# Mutating a nanobody against a bacterial cupin

The surface that this nanobody covers on its target, a bacterial cupin, comprises an exposed strand with its flanking loops, a short helical patch and part of the C-terminal tail.

Target sequence: MSTVMKKSFDNPDEVRAPDKANVSVCDLGGIAAAKLVLQPGWSWETCVKPMVGGESCQAKHVGTVISGQMAAKHNDGTEQVFGPGDVYVIEPGHNGWVVGNEEVIAFEFNSTAAQTYAKTD

Starting nanobody: QVQLQESGGGLVQAGGSLRLSCAASGNIFSILYEGWYRQAPGKEREFVASIPSTGITNYADSVKGRFTISRDNAKNTVYLQMNSLKPEDTAVYYCAVLVRLRGRRIVIGQYWGQGTQVTVSS

The two are predicted to dock like this:
Amino acid sequence: MSTVMKKSFDNPDEVRAPDKANVSVCDLGGIAAAKLVLQPGWSWETCVKPMVGGESCQAKHVGTVISGQMAAKHNDGTEQVFGPGDVYVIEPGHNGWVVGNEEVIAFEFNSTAAQTYAKTD
Amino acid sequence: QVQLQESGGGLVQAGGSLRLSCAASGNIFSILYEGWYRQAPGKEREFVASIPSTGITNYADSVKGRFTISRDNAKNTVYLQMNSLKPEDTAVYYCAVLVRLRGRRIVIGQYWGQGTQVTVSS
Repeated sequence: MSTVMKKSFDNPDEVRAPDKANVSVCDLGGIAAAKLVLQPGWSWETCVKPMVGGESCQAKHVGTVISGQMAAKHNDGTEQVFGPGDVYVIEPGHNGWVVGNEEVIAFEFNSTAAQTYAKTD
Repeated sequence: QVQLQESGGGLVQAGGSLRLSCAASGNIFSILYEGWYRQAPGKEREFVASIPSTGITNYADSVKGRFTISRDNAKNTVYLQMNSLKPEDTAVYYCAVLVRLRGRRIVIGQYWGQGTQVTVSS
């Protein structure tokens, strides 16, 4: 593995575009980075749950919002809204959704969502 | 790109059965998920059933025990066998698939059918 490695989200290793989402993934040799572009109306419950099942998202998310606003509500009742410049950790057992009419752009690093979104293998 | 051809809808009396088909064609390397959704007049589209590539099926509670989803990989076709139909099953049924497209780079996208009407008379 190179000691200084670069990739670009403009030429990603994978593109995953399930309903209302575009996720570009760069594999940095054991570290996954993702750029998430989520459209208004996106939610885990309506766009992801039908494909993966379960009552809530079990991925851990670590990232930051660049534009737009999104929210997460954990099964324990805790809820937060994230906007540009916010950094977040969202523990397994949550729902998430885009807030308002602006698309969300976010980056996630070394998260299970970056490794698994819209992936079945 | 990818096209879905749904068939098998129609009018049926309560207690009857229908089998929906959804054939996928086009720029397909592999199909990762297949699912059925439905939308009744004045209601939001709701999940009915799914079958991921791993073969572990999922069903909405309202259809468990009555509906069975299955797949023929050779034909890129997913089926929804609907038994013991009730008037509340009346809706437009939509096929949805998550597809890995052919190409050098991994590109995964979701595609929807045009819908097929199912009407269950009482």

Numbering is sequential along each chain, not an antibody scheme. The binder's CDR3 pairs with target Val15 and Ala17 through backbone hydrogen bonds, while CDR1, CDR2 and framework residues gather around the target's helical Pro50 and Met51. All structures are models, and all effects on binding are computed from them rather than measured.

Each mutant is made from, and compared with, the best design so far, called the template. Mutations always refer to the binder.

## S53P and I108V

It is S53P with I108V whose consequences are considered first: predicted binding worsens greatly. In the template, CDR2 Ser53 hydrogen-bonds to target Thr120, and CDR3 Ile108 pairs with the strand and rests against target Arg16. The mutant cannot be placed reliably. Proline removes a hydroxyl and constrains the backbone, while valine shortens a side chain, but their effects cannot be separated.

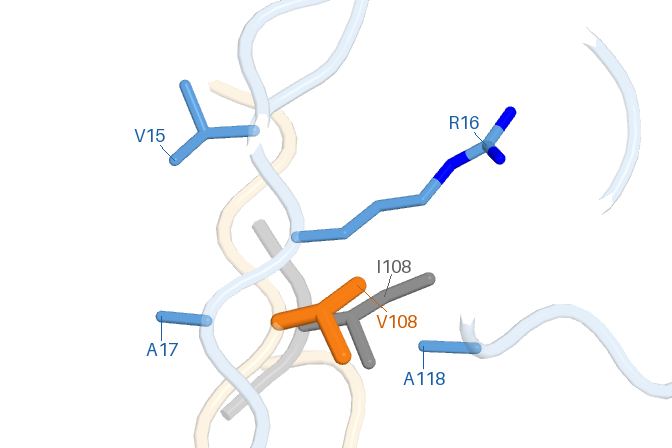
I108V overlaid on the template's pose near target Val15, Arg16 and Ala17, with the old side chain gray, the new one orange and target residues blue. In every panel, a dashed line is a polar contact in that particular model; the text counts only contacts that most of the models share.

## S50D and T54R

As for S50D with T54R, the binder is predicted to bind far worse, and its position becomes uncertain. In CDR2, Ser50 hydrogen-bonds to the backbone of target Pro50, whereas Thr54 has no steady contact. Aspartate cannot ordinarily donate a hydrogen bond to a carbonyl, which may matter, although the arginine could also contribute.

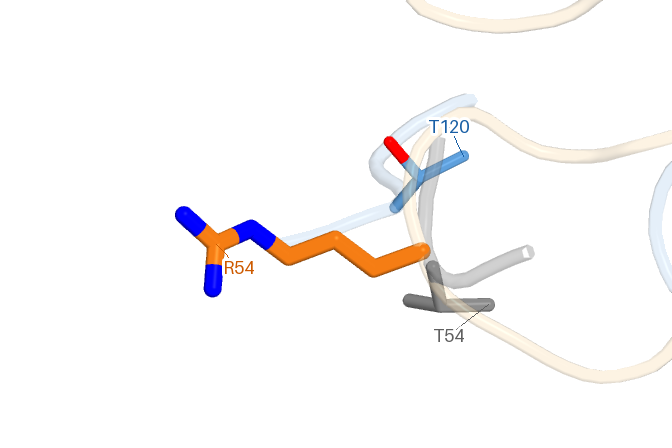
T54R overlaid on the template's pose near target Thr120.

## Y33V and Q110H

Y33V with Q110H: a much worse binder by prediction. CDR1 Tyr33 lies against target Met51, and CDR3 Gln110 pairs with the backbone of target Ala17 while touching Pro18. No dependable arrangement emerges for the mutant, so either change could be responsible.

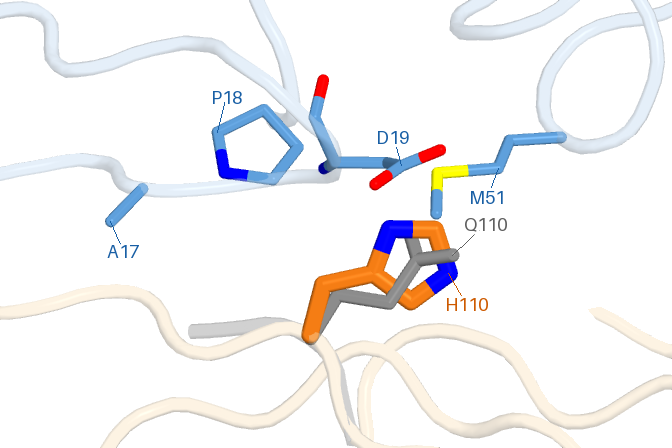
Q110H overlaid on the template's pose near target Ala17, Pro18 and Asp19.

## Y33F

It is Y33F alone that comes next, and predicted binding falls sharply. Phenylalanine retains the ring that meets target Met51 and lacks only the hydroxyl, yet the complex is no longer modelled with confidence. The known contacts do not explain this.

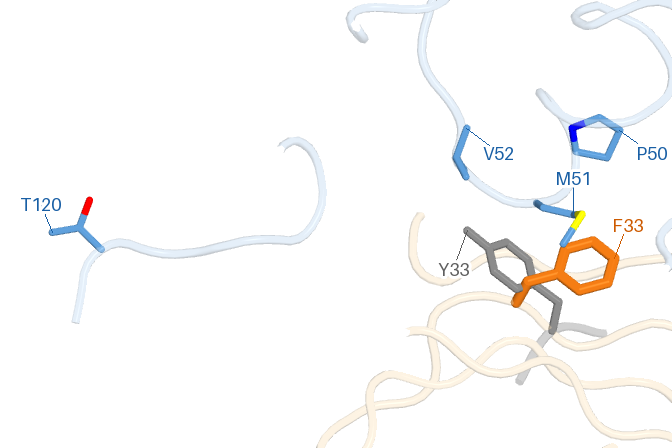
Y33F near target Pro50, Met51 and Val52.

## R105N

As for R105N, the binder ends up far weaker in the prediction, with no settled placement. CDR3 Arg105 rests on target Pro12, near the acidic Asp13 and Glu14. Asparagine is shorter and neutral, so lost reach or charge is a plausible cause.

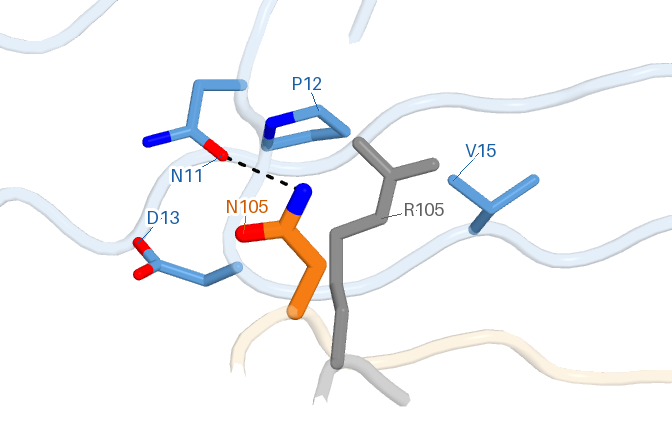
R105N near target Asn11, Pro12 and Asp13.

## G109R

G109R: a better binder by prediction. CDR3 Gly109 only grazes target Ala17, whereas arginine packs against it, probably through the aliphatic part of its side chain. This added packing may outweigh the contact lost between binder Leu98 and target Ala118. The mutant becomes the template.

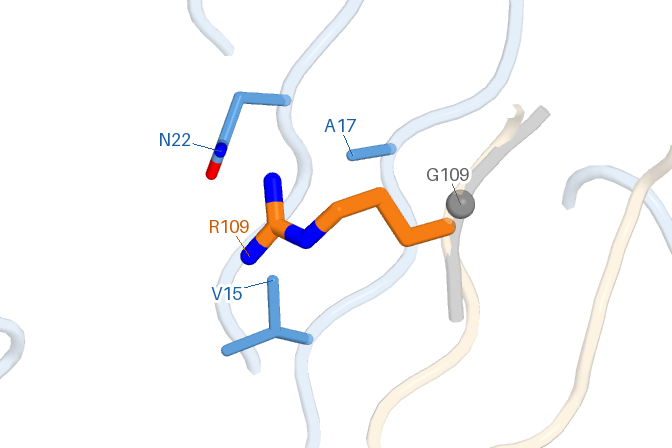
G109R near target Val15, Ala17 and Asn22.

## V107T and I108T

With V107T and I108T together, predicted binding holds. In CDR3, Thr107 lies against target Val15, which valine only brushed. Thr108 gives up the contact with target Arg16 but keeps the backbone bonds to Val15 and Ala17. Threonine, β-branched like both original residues, suits a strand, which may explain the tolerance. Neither mutation is carried forward.

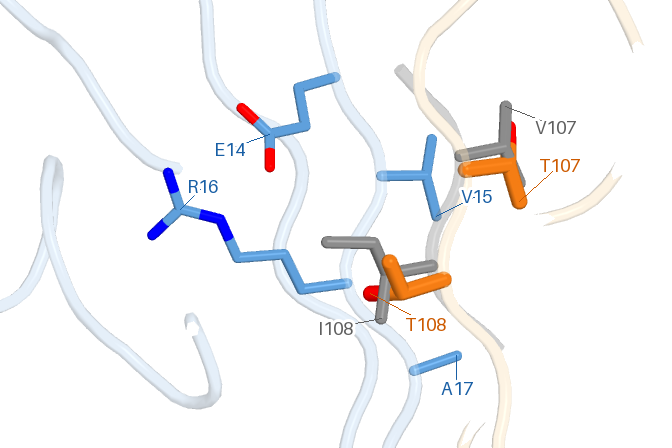
V107T and I108T beside target Glu14, Val15, Arg16 and Ala17.

## L98T and R105Y

As for L98T with R105Y, the binder is expected to bind far worse and finds no reliable orientation. CDR3 Leu98 bridges target Pro18 and Met51, while Arg105 in this template hydrogen-bonds to target Asn11 and the Pro12 backbone and touches Asp13. Threonine offers less nonpolar surface and tyrosine no positive charge, and either loss could matter.

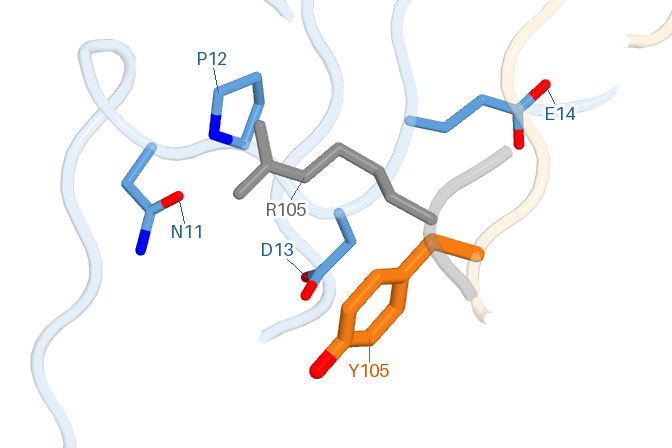
R105Y overlaid on the template's pose near target Asn11, Pro12 and Asp13.

## S53L and R105K

S53L with R105K: essentially no change in predicted binding. Leu53 loses the hydrogen bond to target Thr120, which thus appears dispensable. Lys105 no longer packs against target Asp13 but still hydrogen-bonds to Asn11 and Pro12. Set beside asparagine and tyrosine, lysine suggests that a long, positive side chain suits this site. The template is unchanged.

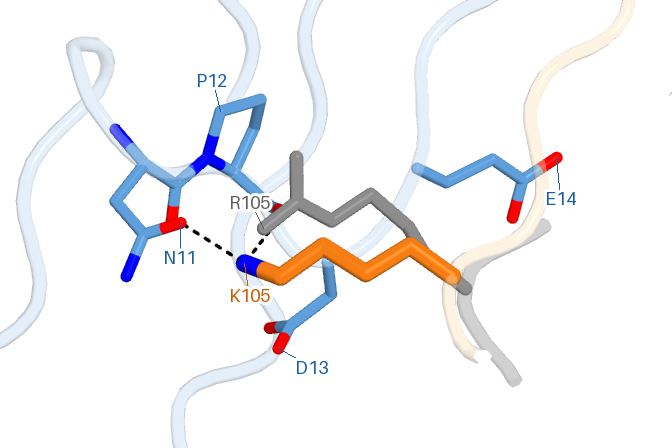
R105K near target Asn11, Pro12 and Asp13.

## Q110R

Next is Q110R, for which predicted binding worsens greatly. Besides pairing with target Ala17, Gln110 now fits against Pro18 and Asp19 and hydrogen-bonds to the latter's backbone. Despite the nearby acid, arginine yields no trustworthy model. Like histidine earlier, it may fit this loop less well than glutamine.

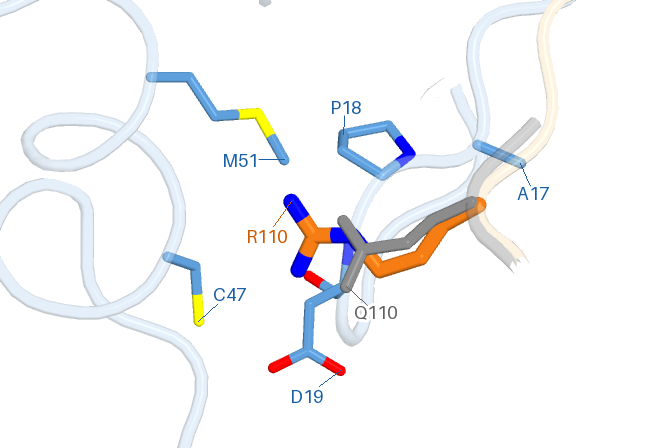
Q110R overlaid on the template's pose near target Ala17, Pro18 and Asp19.

## Y33G and E34M

As for Y33G with E34M, the binder is predicted to bind far better. Tyr33 packs against target Pro50 and Met51, and its CDR1 neighbour Glu34 has no steady contact; Gly33 and Met34 each merely skim Met51. Elsewhere, binder Pro52 settles onto target Val52 and Gly53, and binder Arg100 forms a salt bridge with target Asp121. Binder Leu32 and Gln110 lose hydrogen bonds to target Thr120 and Asp19, respectively, and Ile108 leaves target Arg16.

Removing the ring may let CDR2 approach the helix more closely, room that phenylalanine and valine might not provide. Removing a charge beside nonpolar Met51 could also help. Neither mutation can be credited alone, and both enter the template.

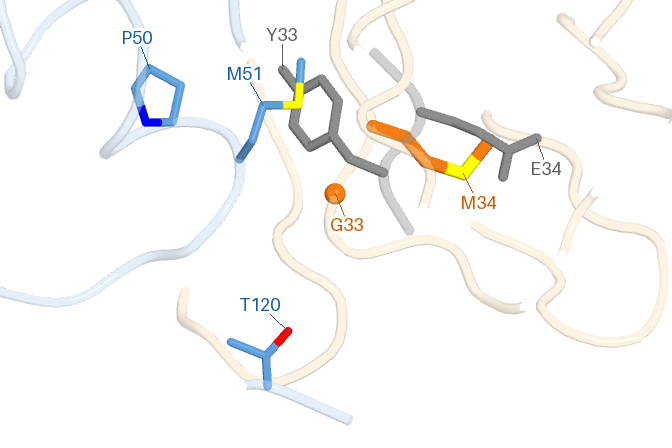
Y33G and E34M near target Pro50, Met51 and Thr120.

## R109K

R109K: no appreciable change in predicted binding. Lysine packs against target Ala17 as arginine does, consistent with a role for their aliphatic stems. The salt bridge from binder Arg100 to target Asp121 disappears without evident cost. The template keeps arginine.

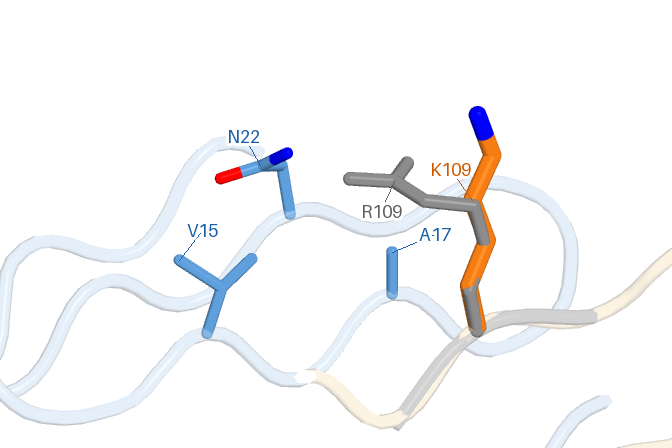
R109K near target Val15, Ala17 and Asn22.

## M34Q and R104P

With M34Q and R104P, predicted binding stays level. Gln34 grazes target Met51 as methionine does, and CDR3 position 104 has no steady contact with either side chain. Binder Ile108 regains target Arg16, while the Arg100 salt bridge again lapses. Methionine itself therefore seems unnecessary at position 34, although the template retains it.

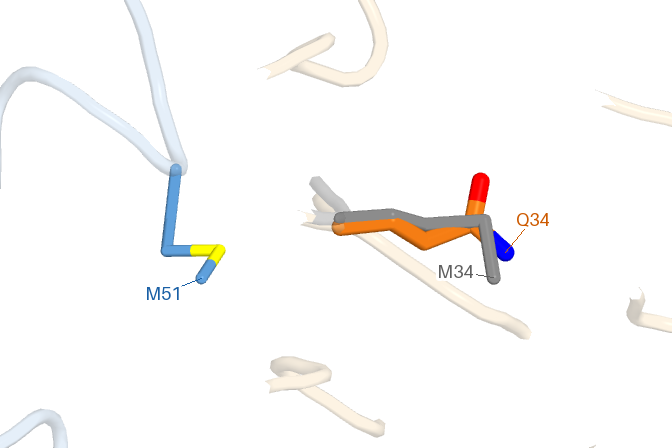
M34Q near target Met51.

## P52L and L98D

As for P52L with L98D, the binder is expected to bind much worse, and its placement is unresolved. Binder Pro52 covers target Val52 and Gly53, and Leu98 spans target Pro18 and Met51. A charge against that nonpolar pair is probably costly, but replacing the compact, rigid proline may be too.

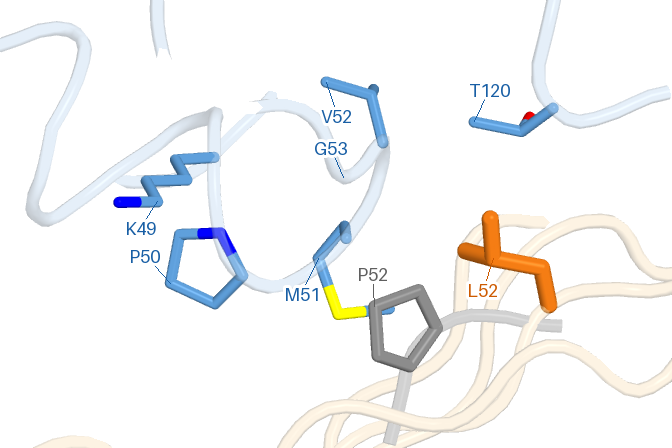
P52L near target Met51, Val52 and Gly53.

## S50I and I108D

S50I with I108D: a far worse binder by prediction. Asp108 keeps the strand pairing and adds a salt bridge to target Arg16, and binder Val107 gains contact with target Val15. Ile50 packs against target Pro50 and Met51 but cannot make serine's hydrogen bond. Binder Pro52 also loses target Val52 and Gly53, and Leu98 loses target Pro18. Disruption at the helix may outweigh the gains, though neither mutation is tested alone.

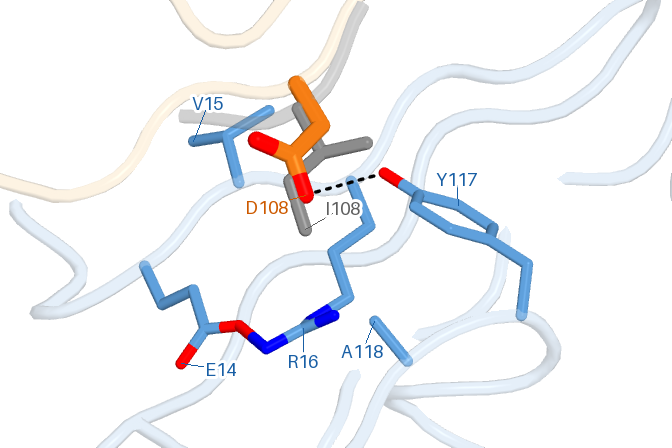
I108D near target Glu14, Val15 and Arg16.

## I51L and V107I

For I51L with V107I, predicted binding holds. These conservative changes leave CDR2 position 51 and CDR3 position 107 in only glancing contact with target Pro50 and Val15, respectively. Binder Ser53 gains a backbone hydrogen bond with target Met51, and Ile108 touches target Arg16, without evident benefit. The template stands.

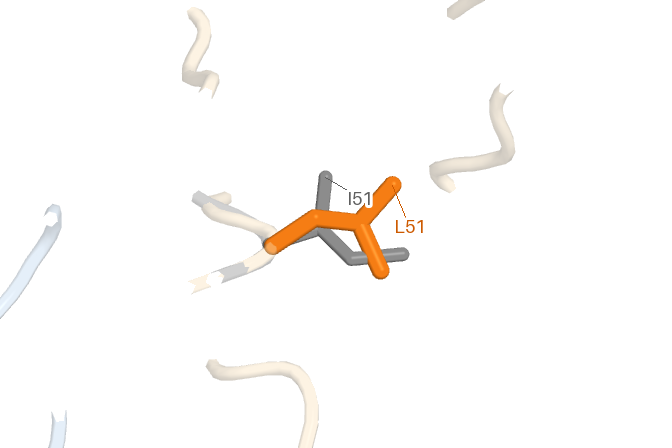
I51L, with no target residue close enough to be drawn.

## The final design and what the target favors

The best design carries Y33G, E34M and G109R. It is predicted to bind far better than the starting nanobody, through a confidently modelled interface.

Final sequence: QVQLQESGGGLVQAGGSLRLSCAASGNIFSILGMGWYRQAPGKEREFVASIPSTGITNYADSVKGRFTISRDNAKNTVYLQMNSLKPEDTAVYYCAVLVRLRGRRIVIRQYWGQGTQVTVSS

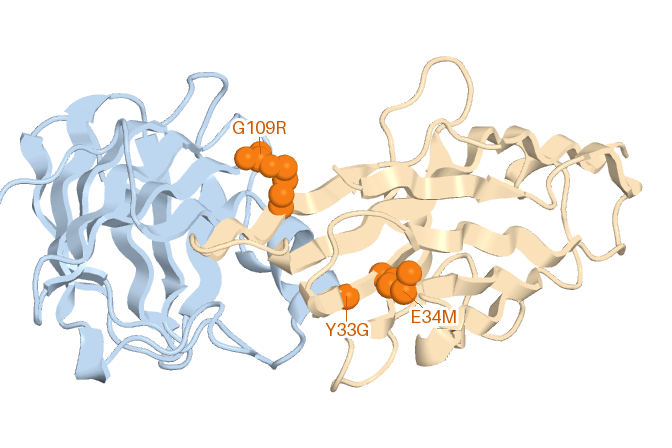
The final complex, with the target pale blue, the binder pale orange and side chains that differ from the start as orange spheres.

Along the target strand, the predictions favor backbone pairing through binder Ile106, Ile108 and Gln110, with threonine tolerated at 107 and 108. They favor a long, positive side chain at 105 facing target Asn11 and Pro12, arginine or lysine at 109 over target Ala17, and glutamine at 110 against target Pro18 and Asp19.

At the helix, the favored binder places Phe47 and the small hydrogen-bond donor Ser50 against target Pro50, Pro52 against target Val52 and Gly53, and nonpolar Leu98 between target Pro18 and Met51. It combines Gly33 with an uncharged methionine or glutamine at 34. The evidence for positions 33, 34, 50, 52 and 98 rests on paired mutations, and Phe47 and Ile106 are never varied.

The predictions disfavor Asn105, Arg110 and, alongside Glu34, Phe33, and they suggest caution with polar residues at 98 or any replacement of Ser50. Salt bridges to target Arg16 or Asp121 appear less valuable than preserving the strand pairing and the close fit at the helix.